Designing a nanobody against a DUF86 domain-containing protein

The target is a bacterial DUF86 domain-containing protein: MPPDRKDAARLWDMLDSARTILKYTSGYSYENFLADRKTRDAVERNLEIIGEAARCVSEQTRMLHPGIPWKSIIGLRNILTHDYGGISPEIVWSVVEMKLRPLIRELEGMGLEDHPQSK

The starting nanobody, numbered sequentially rather than by an antibody scheme: EVQLVESGGGVVQPGRSLRLSCAASGFTFSRHASHWVRQAPGKGLEWIGYISRGGTTKYNPSLKSLVTISRDDSTNTLYLQMNSLRAEDTAIYYCAKEHIYYSKDGRLELEIYWGKGTLVTVSS

Predicted structure:
């Protein structure tokens, strides 16, 4: 039996955190983002949560969803957690602008919305 | 009991087409995403594509022009149409279904059900 009992919760955490980032940055330009350290810190924390959850999803589940860029997501979390001298705001913004909506669409297609966890 | 049974495999000549079926029972087919996956001899599992509960399909980019996934909700059957078959398409073909549910403990759970597979051999 796969390590399946936690996969759904991990996938939900990814979806919830991705949606939270989009909510926090709604209507933002890059200039707004660059000027707003509070929002940048919140976005980075949520990207870390996404990566942590992605690391814990079973290989079998990840194989069924190769449209999700698992390696890239986990790699970004590793950078964020090593007390690196801060990730470039340009890199963080590119993830927000180009990567989150595709990720959300992939996760929604799995049917996670039919069984939401409380938040 | 959830069951997935693939059929339609066999020996075919290169360049021909083949349609595989996956009969599903023990759950409501239209409410779940379903996948096709294959395993060539001596190789790992290769994802072919899926069809979502709403009917949206997505395919492995390397196979996109060769395959079509469809379903018939009235018969709970999933289909894989394969065209222009090549020797490298020789594999065991599986259907798989992800089941997301709440356990008695209130935890969100995911299970993956697999069919037994059907062998396709492309040989001249």
């Amino acid at each position: 039996m796969p390590p399946d009992r936690k996969d759904a919760a991990r996938l939900w955490d990814m979806l919830d955190s991705a949606r939270t980032i989009l909510k926090y940055t709604s209507g933002y330009s890059y200039e707004n983002f660059l000027a707003d350290r509070k929002t940048r810190d919140a976005v980075e924390r949520n990207l870390e949560i996404i990566g942590e959850a992605a690391r814990c999803v079973s290989e079998q589940t990840r194989m069924l969803h190769p449209g999700i860029p698992w390696k890239s997501i986990i790699g970004l979390r590793n950078i964020l957690t090593h007390d690196y001298g801060g990730i470039s705001p340009e890199i963080v913004w590119s993830v927000v602008e180009m990567k989150l909506r595709p990720l959300i669409r992939e996760l929604e297609g799995m049917g996670l919305e039919d069984h939401p966890q409380s938040k | 009991e959830v069951q997935l049974v693939e059929s339609g495999g066999g020996v075919v000549q290169p360049g021909r087409s083949l349609r595989l079926s996956c009969a599903a029972s023990g759950f409501t087919f239209s409410r779940h995403a379903s996948h096709w996956v294959r395993q060539a001899p001596g190789k790992g599992l290769e994802w072919i594509g899926y069809i979502s509960r709403g009917g949206t399909t997505k395919y492995n980019p390397s196979l996109k022009s060769l395959v079509t996934i469809s379903r018939d909700d009235s018969t709970n059957t999933l289909y894989l149409q394969m065209n222009s078959l090549r020797a490298e398409d020789t594999a065991i073909y599986y259907c798989a279904k992800e089941h997301i549910y709440y356990s008695k403990d209130g935890r969100l759970e995911l299970e993956i059900y697999w069919g037994k597979g059907t062998l396709v051999t492309v040989s001249s």

Every structure here is computed, and every binding outcome is inferred from those models, not measured.

1. Problem: The starting binder is the first template, the best design so far on which swaps are made. Its His35 in CDR1 rests against target Leu64, while its Glu111 in CDR3 has no steady partner. What do H35I and E111K do? Solution: Predicted binding is greatly reduced, so the template stays. The design cannot be placed reliably on the target, leaving no contacts to read. Losing the histidine ring or reversing the charge could be responsible.

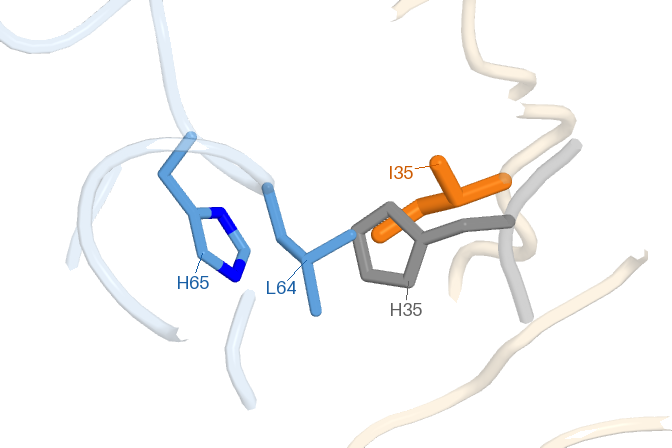
H35I near target Leu64 and His65, with the old side chain gray, the new one orange and target residues blue. Each close-up shows one of several predicted models, with close polar atoms joined by dashes; some don't hold up in repeat predictions, and the text doesn't count them.

2. Problem: In CDR3, binder Glu98 touches target Leu64 and hydrogen-bonds to target His65, and binder Ile100 lies against target Leu112. How does a design with E98L and I100N fare? Solution: It underperforms badly in silico and is dropped. No trustworthy pose emerges. Leucine cannot make the side-chain hydrogen bond, and polar asparagine is a poor match for a leucine surface, so both swaps may cost something.

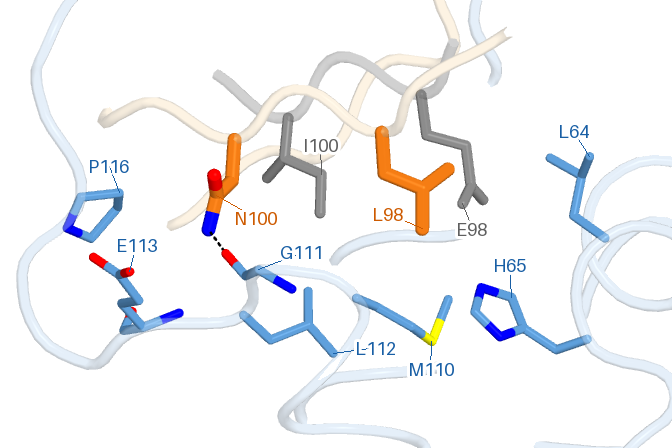
E98L and I100N, with target residues including Leu64, His65 and Leu112.

3. Problem: Binder Lys58 in CDR2 forms a salt bridge with target Glu106, and binder Leu110 in CDR3 covers target Ala8. What follows from K58N and L110K? Solution: The predicted effect is strongly negative, and neither swap is kept. The binding pose is uncertain. Plausibly, the design suffers from giving up a charge pair, from putting a charge at a nonpolar contact, or from both.

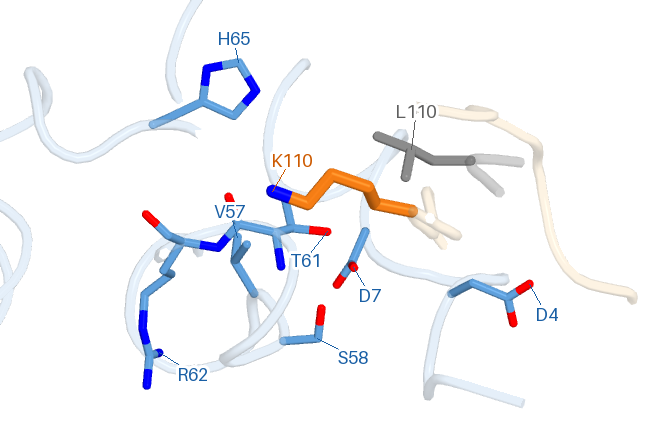
L110K laid onto the template's pose, with target residues including Asp4, Asp7 and Thr61.

4. Problem: Binder Leu108 and Leu110 both meet target Ala8, and the former also reaches target His115. How do L108V and L110Y compare? Solution: Predicted binding is reduced, and both leucines remain. With no dependable pose, the reason is a guess: valine may be too short to span this site, or tyrosine too bulky for it.

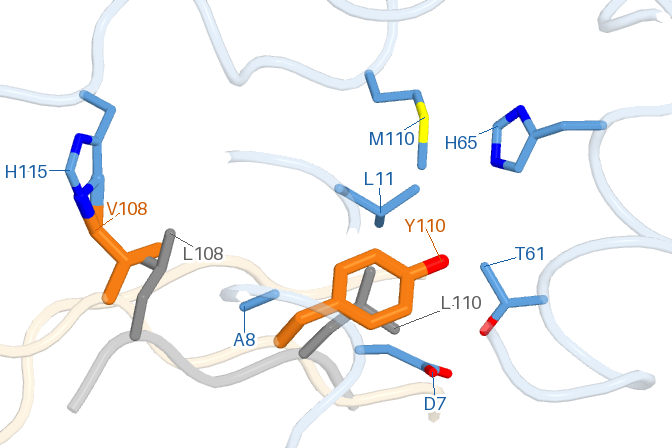
L108V and L110Y, with target residues including Ala8, Leu11 and His115.

5. Problem: H35N and I100N put asparagine where the binder touches target Leu64 and Leu112, respectively. What is the result? Solution: The design falls far below the template in silico and is set aside. Its placement is unresolved. A small amide probably covers either leucine poorly, although the paired swaps hide each one's share.

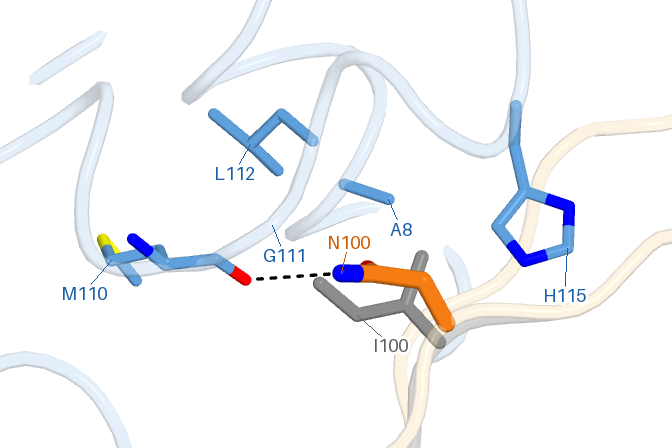
I100N, with target residues including Met110, Leu112 and His115.

6. Problem: Binder Ile112 in CDR3 sits against Gln60 and Leu64 on a target helix, while binder Glu111 holds no lasting contact. What happens with E111S and I112L? Solution: Predicted binding is sharply reduced, and the template stands. The model settles on no clear pose. Leucine is about as hydrophobic as isoleucine, so side-chain shape may matter here, but the loss of the glutamate cannot be excluded.

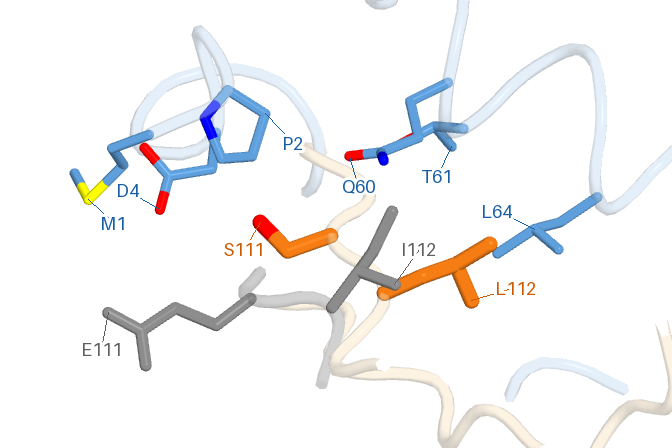
E111S and I112L laid onto the template's pose, with target residues including Gln60, Thr61 and Leu64.

7. Problem: Binder Arg107 in CDR3 lies near the like charge of target Lys6, and binder Glu98 engages target Leu64 and His65. What is the net effect of E98T and R107N? Solution: The predicted effect is heavily negative, so both are discarded. No reliable contacts can be read. Any relief of repulsion may be outweighed if threonine is too short to hydrogen-bond to target His65.

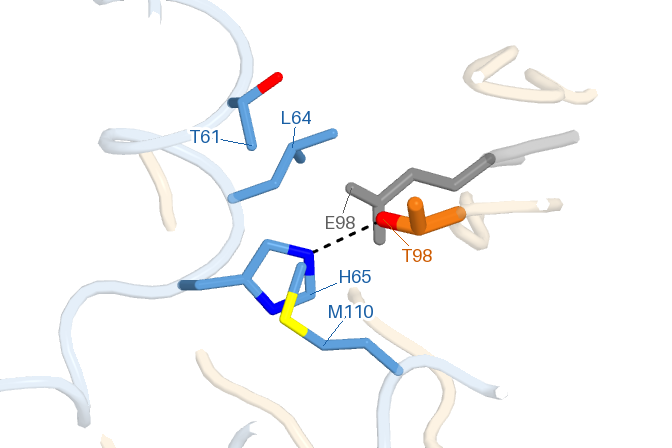
E98T beside target Thr61, Leu64, His65 and Met110.

8. Problem: L108F enlarges the binder side chain on target Ala8 and His115, while I112V trims the one on target Gln60 and Leu64. How does this design rank? Solution: It underperforms by a wide margin in silico and is not kept. Its pose is undetermined. Both swaps preserve nonpolar character, which suggests that at least one site also needs a particular size or shape.

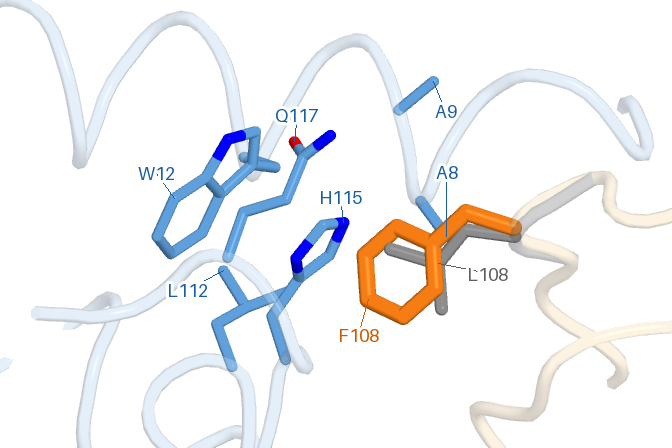
L108F, with target residues including Ala8, Trp12 and His115.

9. Problem: Binder Arg53 in CDR2 makes a salt bridge with target Asp114, and binder Glu109 in CDR3 only grazes target Arg5, Lys6 and Ala8. What do R53K and E109T bring? Solution: Predicted binding is improved, and this design becomes the template. Binder Lys53 has no steady contact in this model, but binder Thr109 settles against target Arg5 and binder Tyr102 gains target Gln117. The compact threonine may help CDR3 sit closer, though neither swap is tested alone.

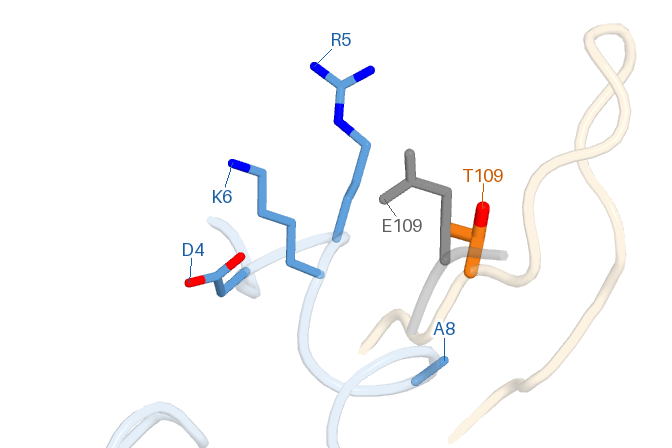
E109T beside target Asp4, Arg5, Lys6 and Ala8.

10. Problem: Binder His99 in CDR3 has no consistent target partner, whereas binder Thr109 now touches target Arg5. Where do H99L and T109S lead? Solution: The predicted effect is negative, and the template is retained. Binder Leu99 also lacks a partner, and Ser109 merely brushes target Arg5 and Ala8. Binder Tyr102 loses target Gln117, while binder Trp114 gains target Leu64. The pair may shift CDR3, but these mixed changes do not identify a cause.

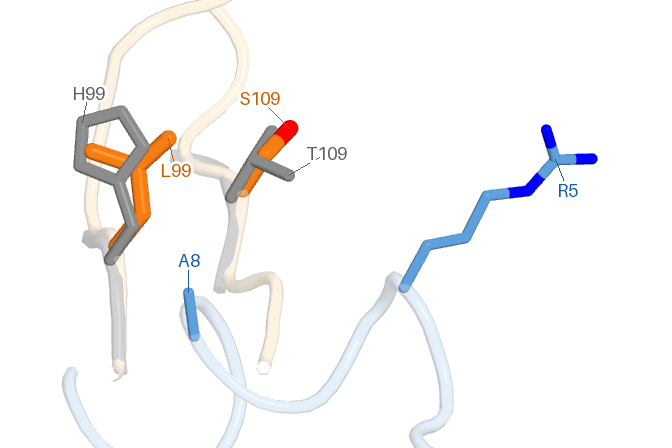
H99L and T109S, shown with target Arg5 and Ala8.

11. Problem: Binder Ser103 in CDR3 makes no stable contact, and binder Glu111 just skims target Pro3. What comes of S103D and E111A? Solution: The design underperforms in silico, so neither swap carries forward. Binder Asp103 forms a salt bridge with target Arg5, and binder Ala111 meets target Pro3 as binder Ile112 loses it. The contacts do not explain the decline, though in general a salt bridge need not repay the cost of stripping water from its charges.

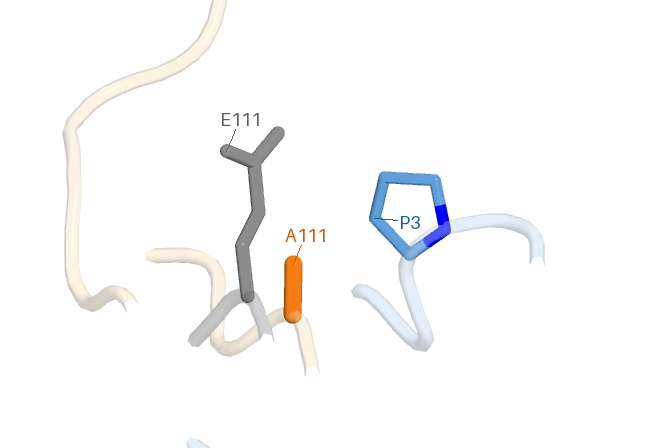
E111A next to target Pro3.

12. Problem: Neither binder Ala33 in CDR1 nor Ser52 in CDR2 touches the target consistently. Do A33V and S52N change anything? Solution: The design outperforms the template in silico and replaces it. Binder Val33 reaches target Met110, and binder Asn52 meets target Gly109. Binder His35 gains a hydrogen bond to the target Leu64 backbone and, with binder Tyr50, now touches target His65. Binder Val37, Glu98 and Ile100 lose their packing against target Met63, Leu64 and Leu112, respectively. Together, the slightly larger side chains probably fill spare room at the end of a target helix.

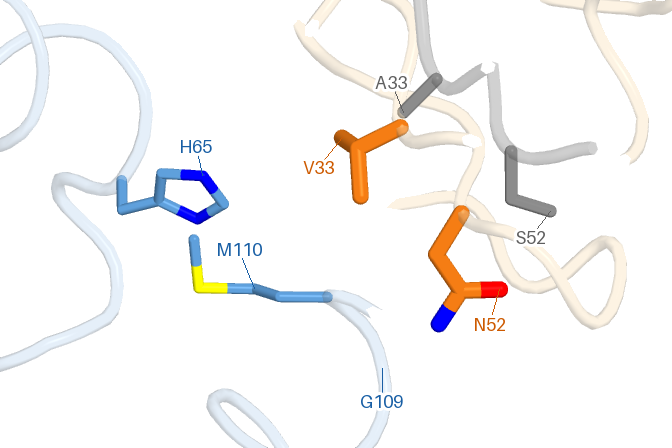
A33V and S52N with target His65, Gly109 and Met110.

13. Problem: In this template, binder Arg31 in CDR1 and Glu111 both lack steady partners. What do R31T and E111A yield? Solution: Predicted binding is essentially unchanged, and the template stays. Binder Thr31 remains unengaged, Ala111 lightly touches target Pro3, and binder Ile100 regains target Leu112. Neither charge appears essential here. That casts some suspicion on S103D in design 11, although the templates differ.

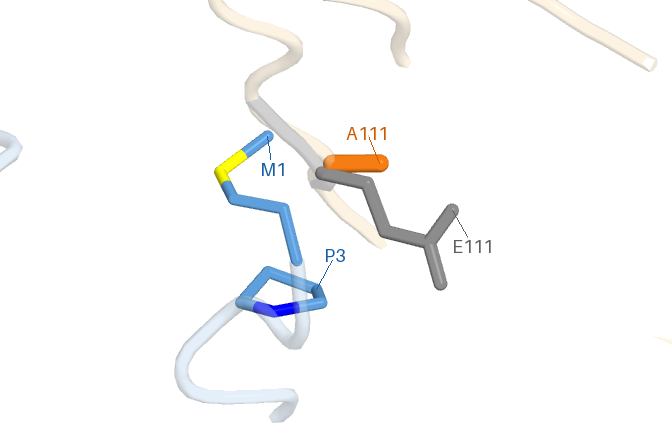
E111A near target Met1 and Pro3.

14. Problem: Binder His99 and Tyr113 lie at opposite ends of CDR3, neither with a persistent target contact. How does the design respond to H99L and Y113L? Solution: The predicted effect is positive, and both swaps enter the template. Neither leucine engages the target steadily. Binder Lys53 gains a backbone-to-backbone hydrogen bond with target Gly109, and binder Ile100 recovers target Leu112 while losing a backbone hydrogen bond to target His115. Binder Trp114 lets go of target Leu64. The benefit may come indirectly through loop shape. H99L also appears in design 10, so its partner swap or its template seems to matter.

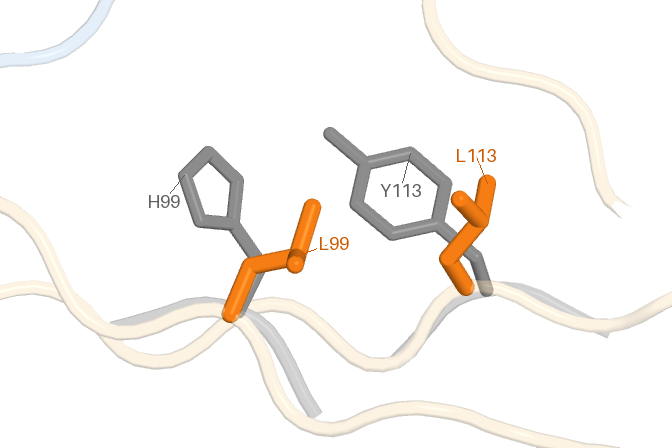
H99L and Y113L, with no target residue near enough to draw.

15. Problem: Binder Phe29 in CDR1 has no regular target contact, while binder Ile112 leans on target Gln60 and Leu64. What is the effect of F29I and I112S? Solution: Predicted binding is reduced, and the swaps are left behind. Binder Ser112 scarcely reaches target Met1 and Gln60. Binder Tyr50 loses its hydrogen bond and packing with target Glu106, and binder His35 loses target His65, though binder Val37, Glu98 and Ile100 gain contacts. Serine is probably too small and polar to cover the helix, but F29I could also disturb CDR1.

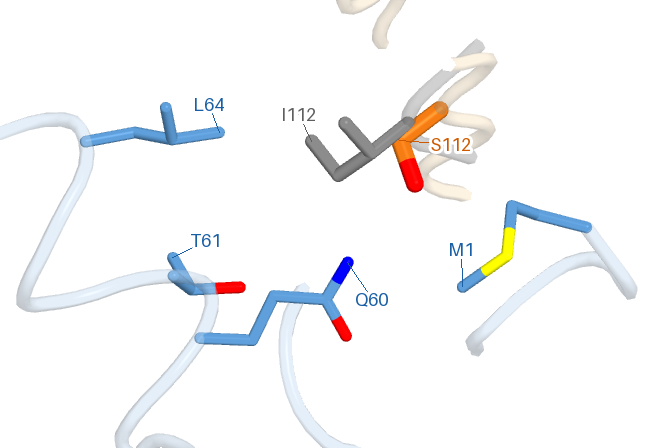
I112S with target Met1, Gln60, Thr61 and Leu64.

16. Problem: Binder His32 in CDR1 has no steady partner, and binder Thr109 now rests on target Pro3. How do H32G and T109S perform? Solution: The predicted effect is about neutral, so the template holds. Binder Gly32 grazes target Gly109 and Met110, and binder Ser109 brushes target Arg5 and Ala8. Binder Val33 gains target His65 and binder Lys53 packs against target Gly109, while binder Glu111 loses target Pro3 and binder Trp114 loses its hydrogen bond to target Gln60. Gains and losses may roughly cancel.

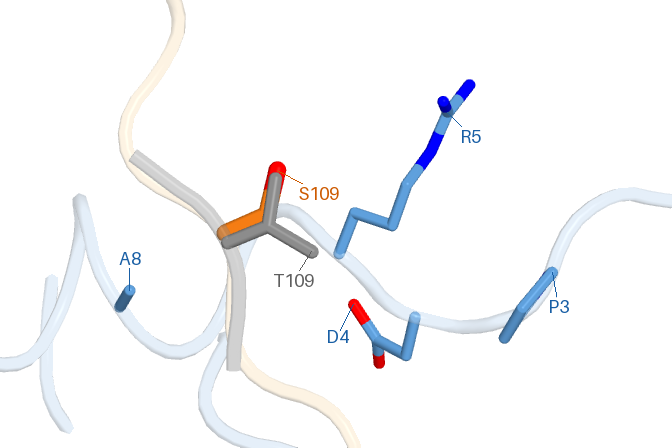
T109S with target Pro3, Asp4, Arg5 and Ala8.

The best overall is design 14, which carries A33V, S52N, R53K, H99L, E109T and Y113L. It far outperforms the start in silico, and its interface is predicted with moderate confidence.

Its sequence is: EVQLVESGGGVVQPGRSLRLSCAASGFTFSRHVSHWVRQAPGKGLEWIGYINKGGTTKYNPSLKSLVTISRDDSTNTLYLQMNSLRAEDTAIYYCAKELIYYSKDGRLTLEILWGKGTLVTVSS

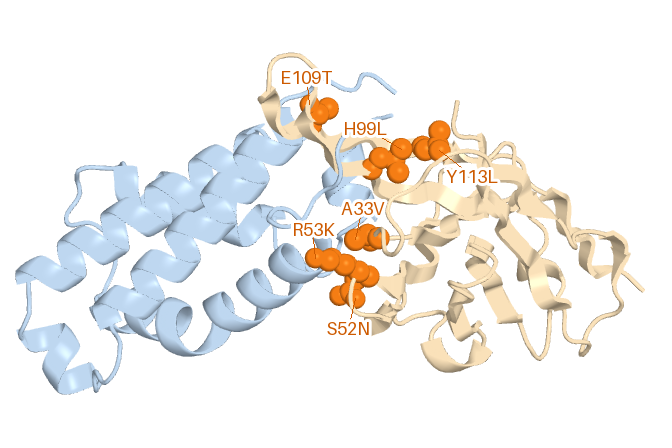
The whole final complex, with the target pale blue, the binder pale orange and side chains that differ from the start as orange spheres.

The predictions favor a binder that covers the target from Gln60 to Pro66 with well-fitted nonpolar and aromatic side chains, supported by hydrogen bonds. Binder His35 and Trp47 bond to the target Leu64 backbone, binder Glu98 to target His65, and binder Trp114 to target Gln60. Binder Leu45 and Ile112 complete this cover. Nearby, binder Ile100 meets target Leu112, while binder Tyr102, Leu108 and Leu110 share the patch at target Ala8 and His115.

They also favor modest bulk facing target Gly109 and Met110, supplied jointly by binder Asn52 and Val33. Acidic target residues find matching partners: Glu106 pairs with binder Lys58 and Tyr50, and Asp114 forms a salt bridge with binder Lys53 in the final model. Binder Thr109, Leu99 and Leu113 belong to favored pairs, but their individual worth is unknown, and the roles of the framework residues and the two tyrosines rest on modelled contacts alone.

The predictions disfavor designs that replace binder His35, Lys58 or Glu98, or that make binder positions 100, 108, 110 and 112 polar or differently shaped, although each such swap comes with a second one. The predicted gains come from leaving those residues alone and adjusting their surroundings.